A binder for lymphocyte antigen 96 from Elopomorpha faces a mixed chemical problem. The site presents aromatic and aliphatic side chains, mostly on β-strands, interspersed with exposed backbone and polar groups. A helical minibinder has to cover the nonpolar surface without leaving buried polar atoms short of partners.

Target sequence: MLCALSVLLLSFTSGFGERRLACSSETGELWYTCNGSGLYYLTFNMEPCLKNKAKGFTLNFTVIPMKKLENINLKIDMWHENQMVRNFLGSYFLGSFCKDKETPDSQVCELIKGESLTDSHYFTTKLYILPKGRYNLTVALSDGTGHEIYSCECTGTIK

Starting minibinder, 65 residues: SEAKREFEERVKRQIEEKREEARRYVEEARRDGSVSPEFVALLEAIFSVIFEILDDLLALIMRLL

Predicted structure:
């Protein structure tokens, strides 16, 4: 009994990420899985859900840091797949933010361990020219020494 | 602040470098001749959307900073 419970708990704490649904509709579907020790919690959803005829979309999110975010770098990798070809769309770096005293009034940089930020943002991106298919996105956060502290793998399908 | 401006300028330069890289990639594909014109046009469309998203993402980050 006790050994079986310990194994189960270790499975949950050994970096096993829970797959989450950001949105699902007749126009698209978006899933993500996150892992790491830099954020306690990150959830998001997208409205409308990958609708390529829409003029834009809203991203709603909640973030809870495991520790104060300092000297964070963001890396985004993107791919597109159709039935026959996987295309690498690039790797994008957004450099160091949340540096000392350089961001004194920032909402996300002033969060302490366990404090949540919930917000939303409207993207005016025109998705109507995007081909149907599967898009993969990897978002990774690293600290000032280059060590990855959190990452999410996102898979979206435009129907 | 000065730090936020420097961050924004640095990220804008990185985005522009990637934008130019994407333009060169598309141009090379167009000149190759073994890649269909339809596929080249599709790549241009995809890259256009990507860079609009990156611009909006930077705006979001600057708002949160």
């Amino acid at each position: 009994m006790l050994c079986a419970l310990s194994v189960l708990l270790l499975s949950f704490t050994s970096g096993f990420g829970e797959r989450r649904l950001a949105c699902s509709s007749e126009t698209g579907e978006l899933w993500y899985t996150c892992n790491g020790s830099g954020l306690y919690y990150l959830t998001f959803n997208m409205e409308p859900c990958l609708k390529n005829k829409a003029k834009g979309f809203t991203l709603n999110f909640t973030v809870i840091p495991m520790k104060k975010l300092e000297n964070i770098n963001l890396k985004i990798d993107m791919w597109h797949e159709n039935q026959m070809v996987r295309n690498f769309l690039g790797s994008y770096f957004l450099g160091s933010f949340c540096k000392d005293k350089e961001t004194p009034d920032s909402q996300v940089c002033e969060l302490i361990k366990g404090e949540s930020l919930t917000d939303s943002h409207y993207f005016t991106t025109k998705l109507y020219i995007l081909p149907k298919g599967r898009y993969n996105l990897t978002v990774a956060l690293s600290d000032g020494t280059g060590h990855e502290i959190y990452s999410c793998e996102c898979t979206g399908t435009i129907k | 602040s000065e730090a936020k401006r420097e961050f924004e300028e640095r990220v804008k330069r990185q985005i522009e470098e990637k934008r130019e890289e994407a333009r060169r990639y598309v141009e090379e594909a167009r000149r190759d001749g073994s890649v269909s014109p339809e596929f080249v046009a599709l790549l241009e469309a995809i890259f256009s959307v990507i860079f609009e998203i990156l611009d909006d993402l930077l705006a979001l980050i600057m708002r949160l900073l």

The binder began with both of its helices against the target. In each trial, one or more substitutions were made in the incumbent, the best design up to that point, and the variant was compared with it. All structures and binding effects described here are computed estimates that only experiments could confirm.

Trial 1 made the substitution K18H in the binder's first helix, and predicted binding was stronger. The lysine had lain against target Y92 and hydrogen-bonded to the backbone of S91. Histidine kept only the Y92 contact, and binder F47 lost touch with target L89. These losses do not explain a gain, although a compact ring may suit the tyrosine better than a flexible, charged chain. This variant became the incumbent.

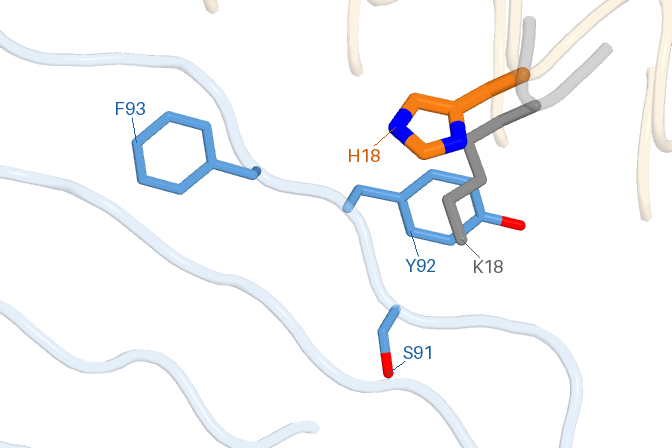
K18H beside target S91, Y92 and F93, with the old side chain gray, the new one orange and target residues blue. In every panel, a dashed line is a polar contact in that particular model; some don't hold up in repeat predictions, and the text doesn't count them.

Trial 2 introduced L60M in the second helix, with little expected effect on affinity. Leucine had touched target F61 and H121, whereas methionine touched only H121. Binder L64 and L65 also lost aromatic contacts, while K4 reached target P104. The position apparently tolerated another hydrophobic chain of similar size, and the incumbent stayed.

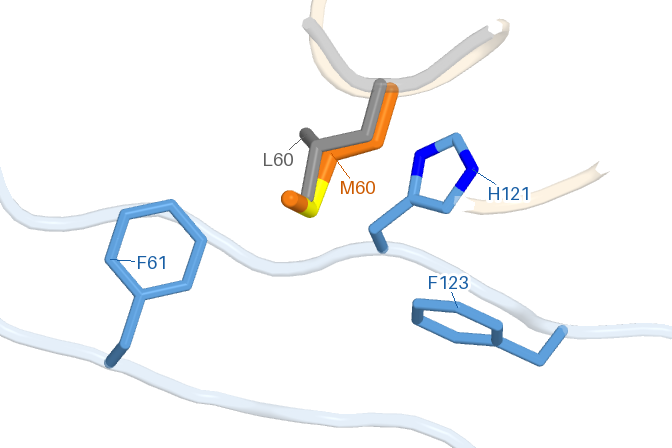
L60M with target F61, H121 and F123.

In trial 3, I53F in the middle of the second helix gave what was expected to be a stronger binder. Isoleucine had rested against target T125. Phenylalanine instead reached target F57, M78 and F123, and binder E52 and D56 added contacts with the target's K126 and the backbone of its T125. The larger ring probably filled hydrophobic space that isoleucine had left open. F53 was carried forward alongside H18.

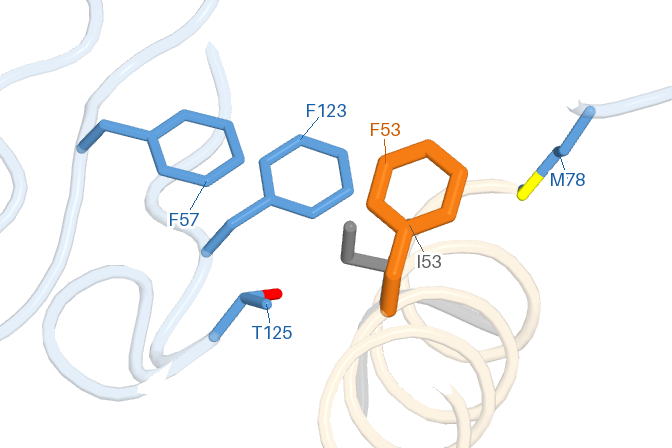
I53F among target F57, M78, F123 and T125.

Trial 4 tested D56I, one turn further along, which was expected to reduce affinity. Aspartate had touched target F123 and hydrogen-bonded to both the backbone and side chains of T124 and T125. Isoleucine, whose side chain cannot form such bonds, lay against target H121 and F123, and the binder adopted a different pose. The polar contacts may therefore have helped hold the helix in register. D56 was retained.

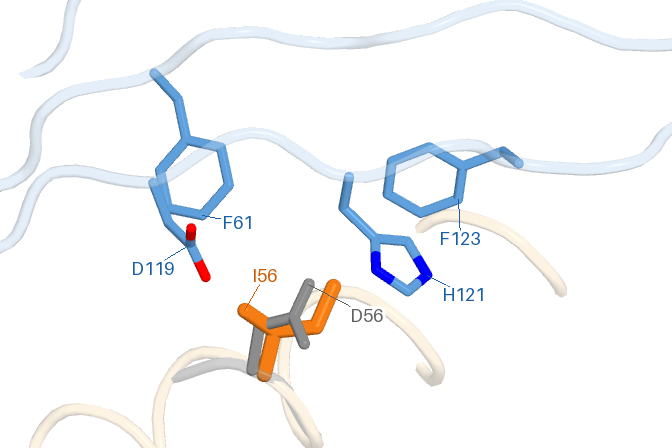
D56I with target F61, D119, H121 and F123, the old binder superimposed on the new pose.

With I61Y in trial 5, near the end of the second helix, predicted binding was essentially unchanged. Isoleucine had only grazed target L74, while tyrosine met L94 and V108. The binder's first helix gained some nonpolar contacts, but its R10 lost a hydrogen bond to the backbone of target S96. Gains and losses may have cancelled, and the substitution was not kept.

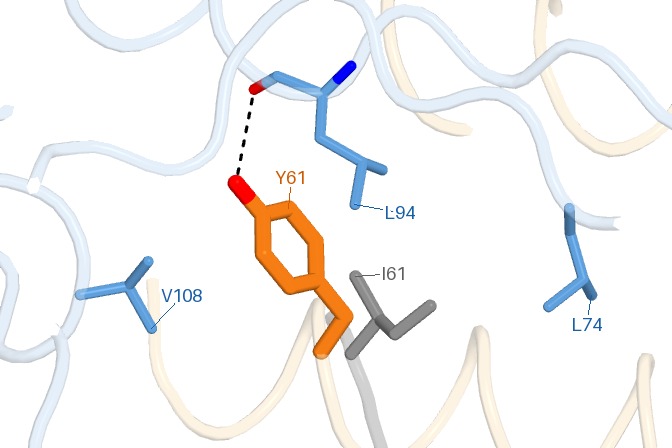
I61Y near target L74, L94 and V108.

Trial 6 combined F7Y, L42E and I46M, and predicted binding was much stronger. In the first helix, tyrosine kept phenylalanine's contacts with target S96 and F97, added G95, and hydrogen-bonded to the backbone of L94, a bond that its hydroxyl could supply. In the second, glutamate touched target P131 as leucine had. Methionine kept isoleucine's contact with target L89 and exchanged L130 for H80, P131 and Y135, as a longer, more flexible chain might. Both the new bond and the wider reach could have helped, but no substitution was isolated. All three entered the incumbent.

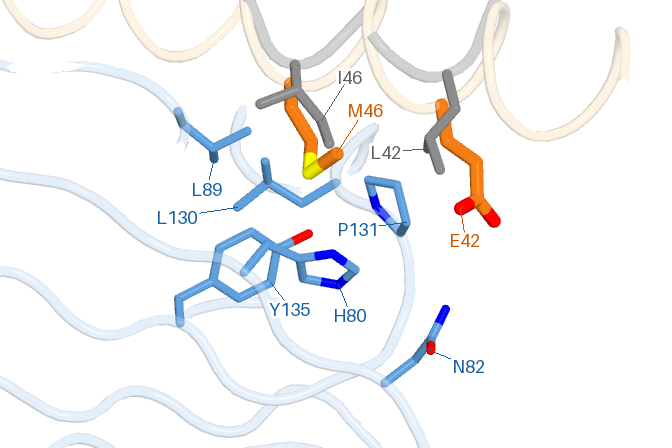
I46M and L42E with target H80, N82, L89, L130, P131 and Y135.

Trial 7 made the substitution F53I, and the result was expected to be a weaker binder. Phenylalanine had been touching target M78 and F123. Isoleucine touched F57, F123 and T125 but missed M78, and binder Q14 and H18 lost hydrogen bonds to the target backbone. Together with trial 3, this suggested that the ring's bulk and its reach toward M78 mattered in both backgrounds. F53 stayed.

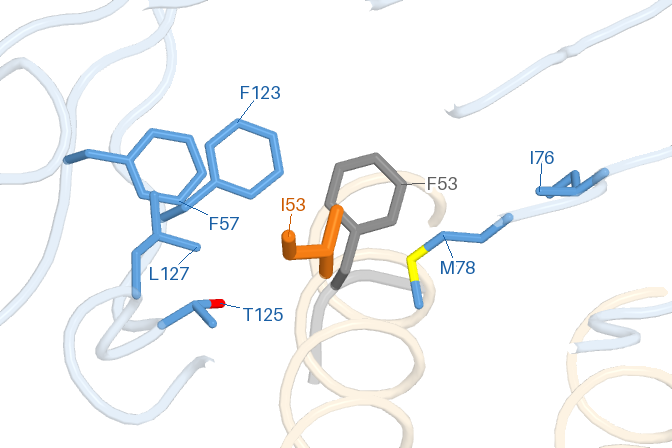
F53I with target F57, I76, M78, F123, T125 and L127.

In trial 8, I50L, E52A and D56E, all in the second helix, were together expected to reduce affinity. Leucine kept isoleucine's contacts with target M78 and Y92 but lost L89. Alanine gave up the salt bridge and backbone hydrogen bond to target K126 and scarcely reached T125. Glutamate at 56 preserved aspartate's hydrogen bonds to target T124 and T125, though a longer chain may pay more to hold that geometry. The cost could not be assigned to any one change, and none was kept.

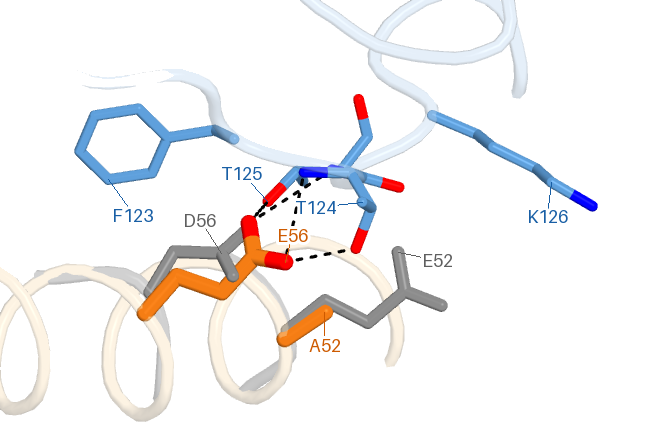
D56E and E52A beside target F123, T124, T125 and K126.

Trial 9 brought F47L, L54V and L60H into the same helix, and predicted binding was much weaker. Position 47 still touched target L89, but the shorter valine at 54 lost Y92 and only brushed L94. Histidine at 60 hydrogen-bonded to target D119 and H121 while losing leucine's contacts with F61 and F123. The new polar bonds apparently did not repay the lost hydrophobic packing, although the individual effects were not separated. The incumbent was unchanged.

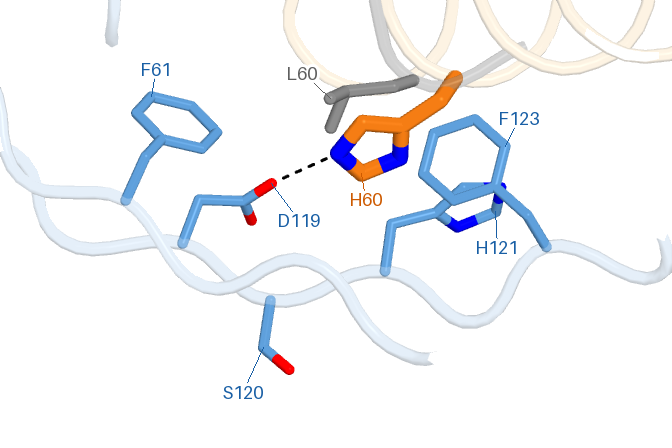
L60H with target F61, D119, S120, H121 and F123.

Trial 10 grouped V11I, H18I and L57F, giving a design expected to be a weaker binder. Position 11 still touched target L94. Isoleucine at 18 stayed against target Y92 but lacked the hydrogen bond that histidine had by then formed with the backbone of F93, and binder Q14 lost its bond to target G95. The binder's new F57 turned marginal contacts with target L74, I76, L94 and F123 into firm ones. Lost hydrogen bonds or crowding may have outweighed that packing, and the set was dropped.

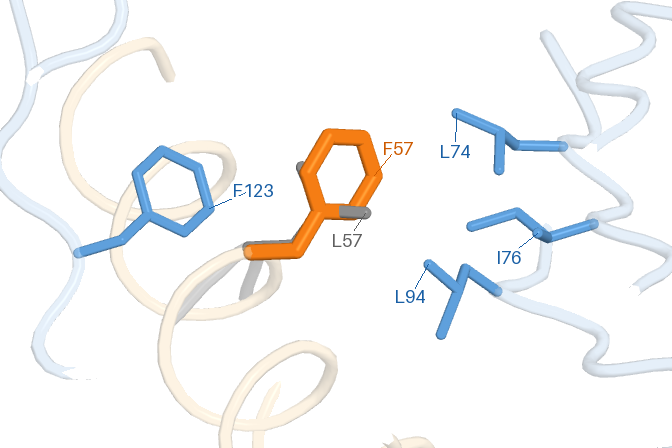
Binder L57F among target L74, I76, L94 and F123.

The substitution in trial 11 was I50Y, which was expected to reduce affinity sharply. Isoleucine had sat among target M78, L89 and Y92. Tyrosine lost Y92, and across the interface binder Y7 and R10 lost their contacts with target S96. A bulky ring with a polar tip probably fitted this hydrophobic spot poorly and disturbed the seating of the first helix. I50 remained.

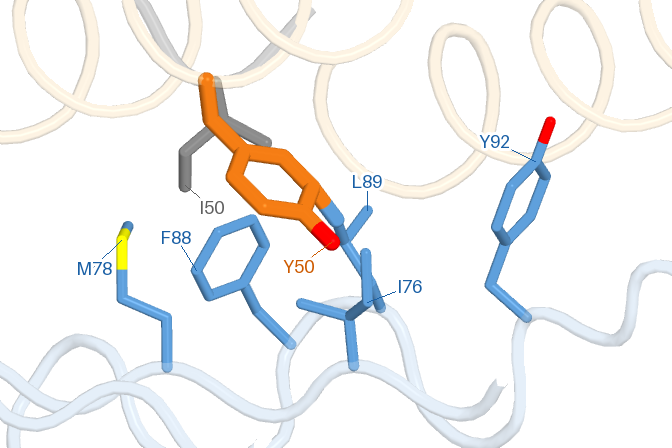
I50Y with target I76, M78, F88, L89 and Y92.

Trial 12 examined E52Q, for which predicted binding was about the same. Glutamine kept glutamate's contact with target T125 and its hydrogen bond to the backbone of K126, but being neutral it lost the salt bridge. That ion pair seemingly contributed little, as often happens when water competes for the charges. The incumbent kept E52.

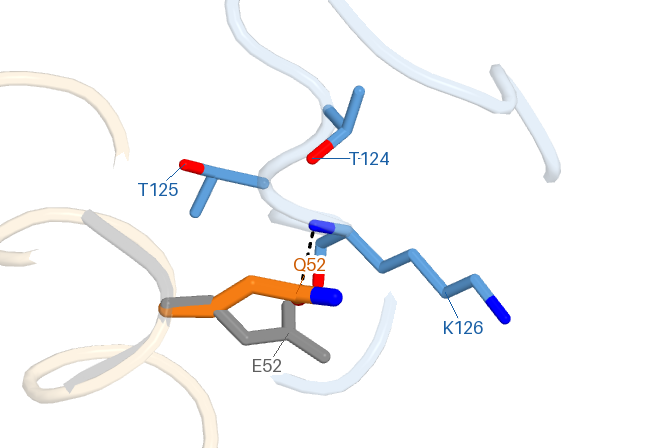
E52Q beside target T124, T125 and K126.

In trial 13, E52M likewise left expected affinity about level. Methionine lay along target T125 and K126, with neither the salt bridge nor the hydrogen bond of glutamate. Nonpolar contact may have compensated, or the position may simply have mattered little. Either reading weakened the case that losing those polar bonds explained trial 8. Methionine was not adopted.

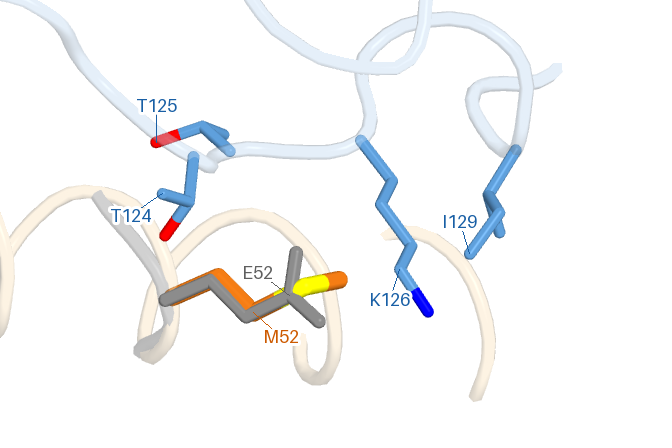
E52M with target T124, T125, K126 and I129.

Trial 14 placed Y25R in the first helix, and the variant was expected to be neither a stronger nor a weaker binder. Tyrosine had made only glancing contact with target F88, whereas arginine hydrogen-bonded to that residue's backbone. At the rim of an interface, such a bond may barely repay the cost of ordering a long side chain. Y25 stayed.

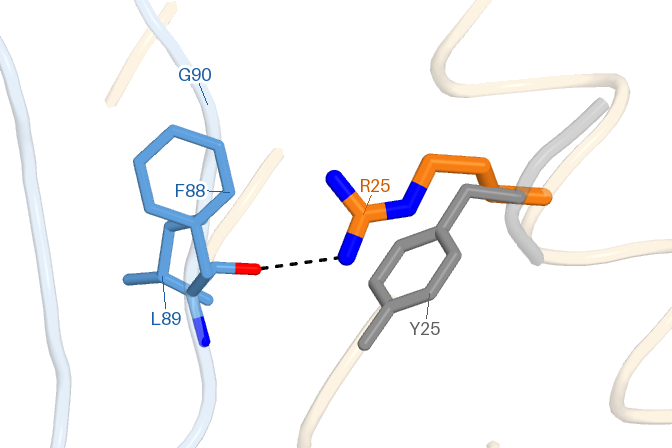
Y25R near target F88, L89 and G90.

Trial 15 changed the binder's C-terminal residue with L65F, and predicted binding was weaker. Phenylalanine kept leucine's contact with target F97 and the main-chain hydrogen bond to S106, and added C98 and V108. However, binder Y7 and R10 lost their hold on target S96. The larger ring may have made room for itself at the first helix's expense, so L65 was retained.

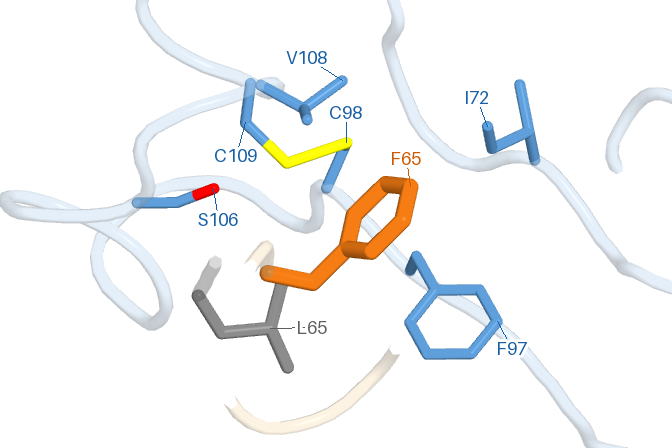
L65F with target I72, F97, C98, S106, V108 and C109.

Trial 16 joined R10E, H18K and Y25K in the first helix, a combination expected to reduce affinity. Glutamate removed the like-charge pairing of binder R10 with target K99, but it lost the bond to the S96 backbone and made no stable contact. Lysine at 18 stayed against target Y92 and bonded to the backbone of S91 instead of F93, while lysine at 25 lay more firmly against F88. Trial 1 made H18K a plausible contributor, though it was not isolated here. None was carried forward.

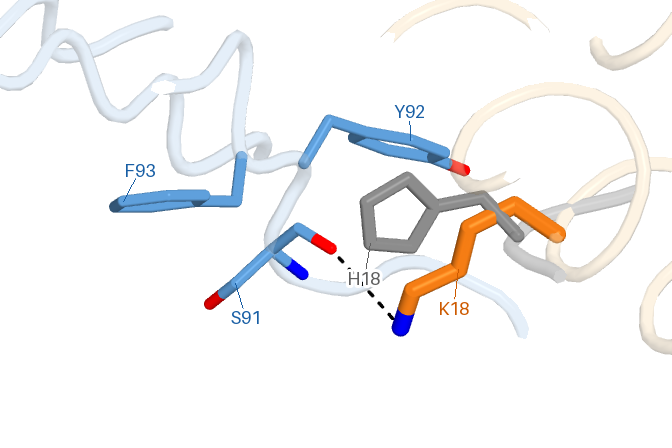
H18K beside target S91, Y92 and F93.

In trial 17, E52D produced no clear change in predicted binding. The shorter aspartate still touched target T125 but made neither of glutamate's bonds with K126. As with glutamine and methionine, the interaction with that lysine appeared dispensable, and the incumbent stood.

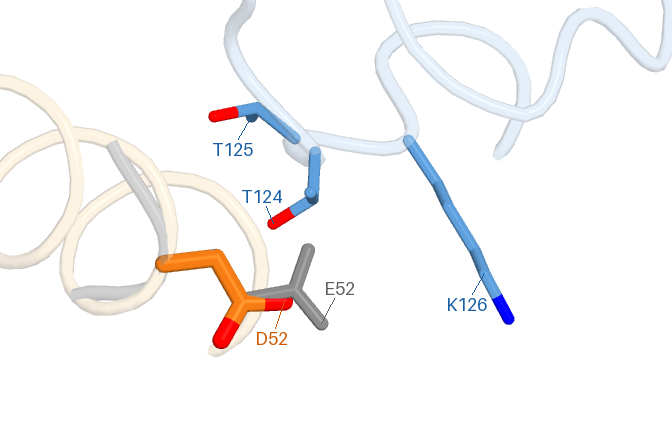
E52D with target T124, T125 and K126.

Trial 18 tried A45H in the second helix, and expected affinity was much as before. Alanine had only skimmed target I129, and histidine did no more than skim I129 and P131. The added bulk apparently found little surface to bury, so A45 stayed.

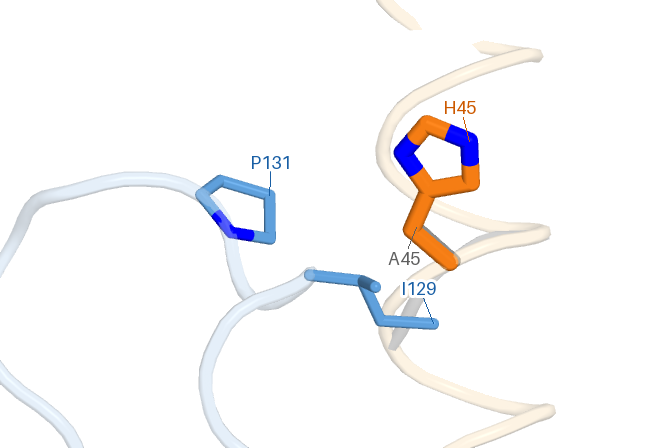
A45H near target I129 and P131.

The best design overall was the incumbent from trial 6, carrying F7Y, K18H, L42E, I46M and I53F. It was expected to be a much stronger binder than the starting design, and its interface was predicted with confidence.

Final sequence: SEAKREYEERVKRQIEEHREEARRYVEEARRDGSVSPEFVAELEAMFSVIFEFLDDLLALIMRLL

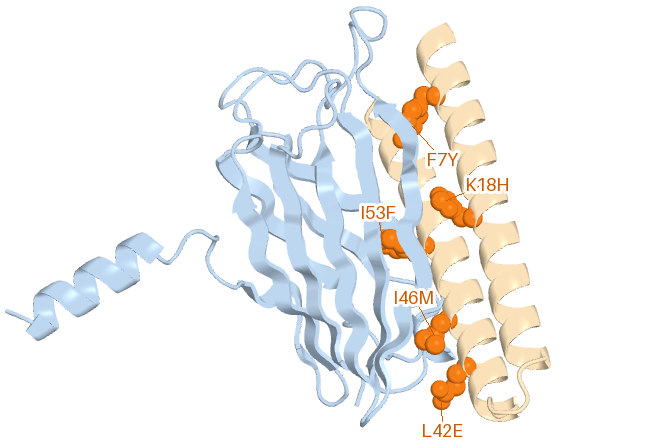
The final complex, with the target pale blue, the binder pale orange and side chains that differ from the start shown as orange spheres.

For this target, the predictions favored a second helix with well-fitted hydrophobic side chains. The clearest preferences were for phenylalanine at binder position 53, against target M78 and F123, and for isoleucine over tyrosine at 50, among target M78, L89 and Y92. Leucines at 54 and 60 and methionine at 46 extended this surface, although support for them came from combined substitutions, and 60 also tolerated methionine. Within that hydrophobic stretch, position 56 was best served by aspartate bonded to target T124 and T125. Binder R63 and L64 contacted target D119 and the region around Q107, respectively, but were never varied.

On the first helix, the predictions favored histidine at 18 beside target Y92, and the best design used Y7, R10, Q14 and H18 to hydrogen-bond along the target backbone from F93 to S96. Several variants with weaker predicted binding lost part of that network. Binder positions 25, 45, 52 and 61 accepted the single substitutions tried without benefit. The predictions argued against shrinking 53, replacing the aspartate at 56 with a hydrophobic residue, and placing bulky aromatics at 50 or 65. Added contacts were a poor guide whenever they came at the expense of the rest of the interface.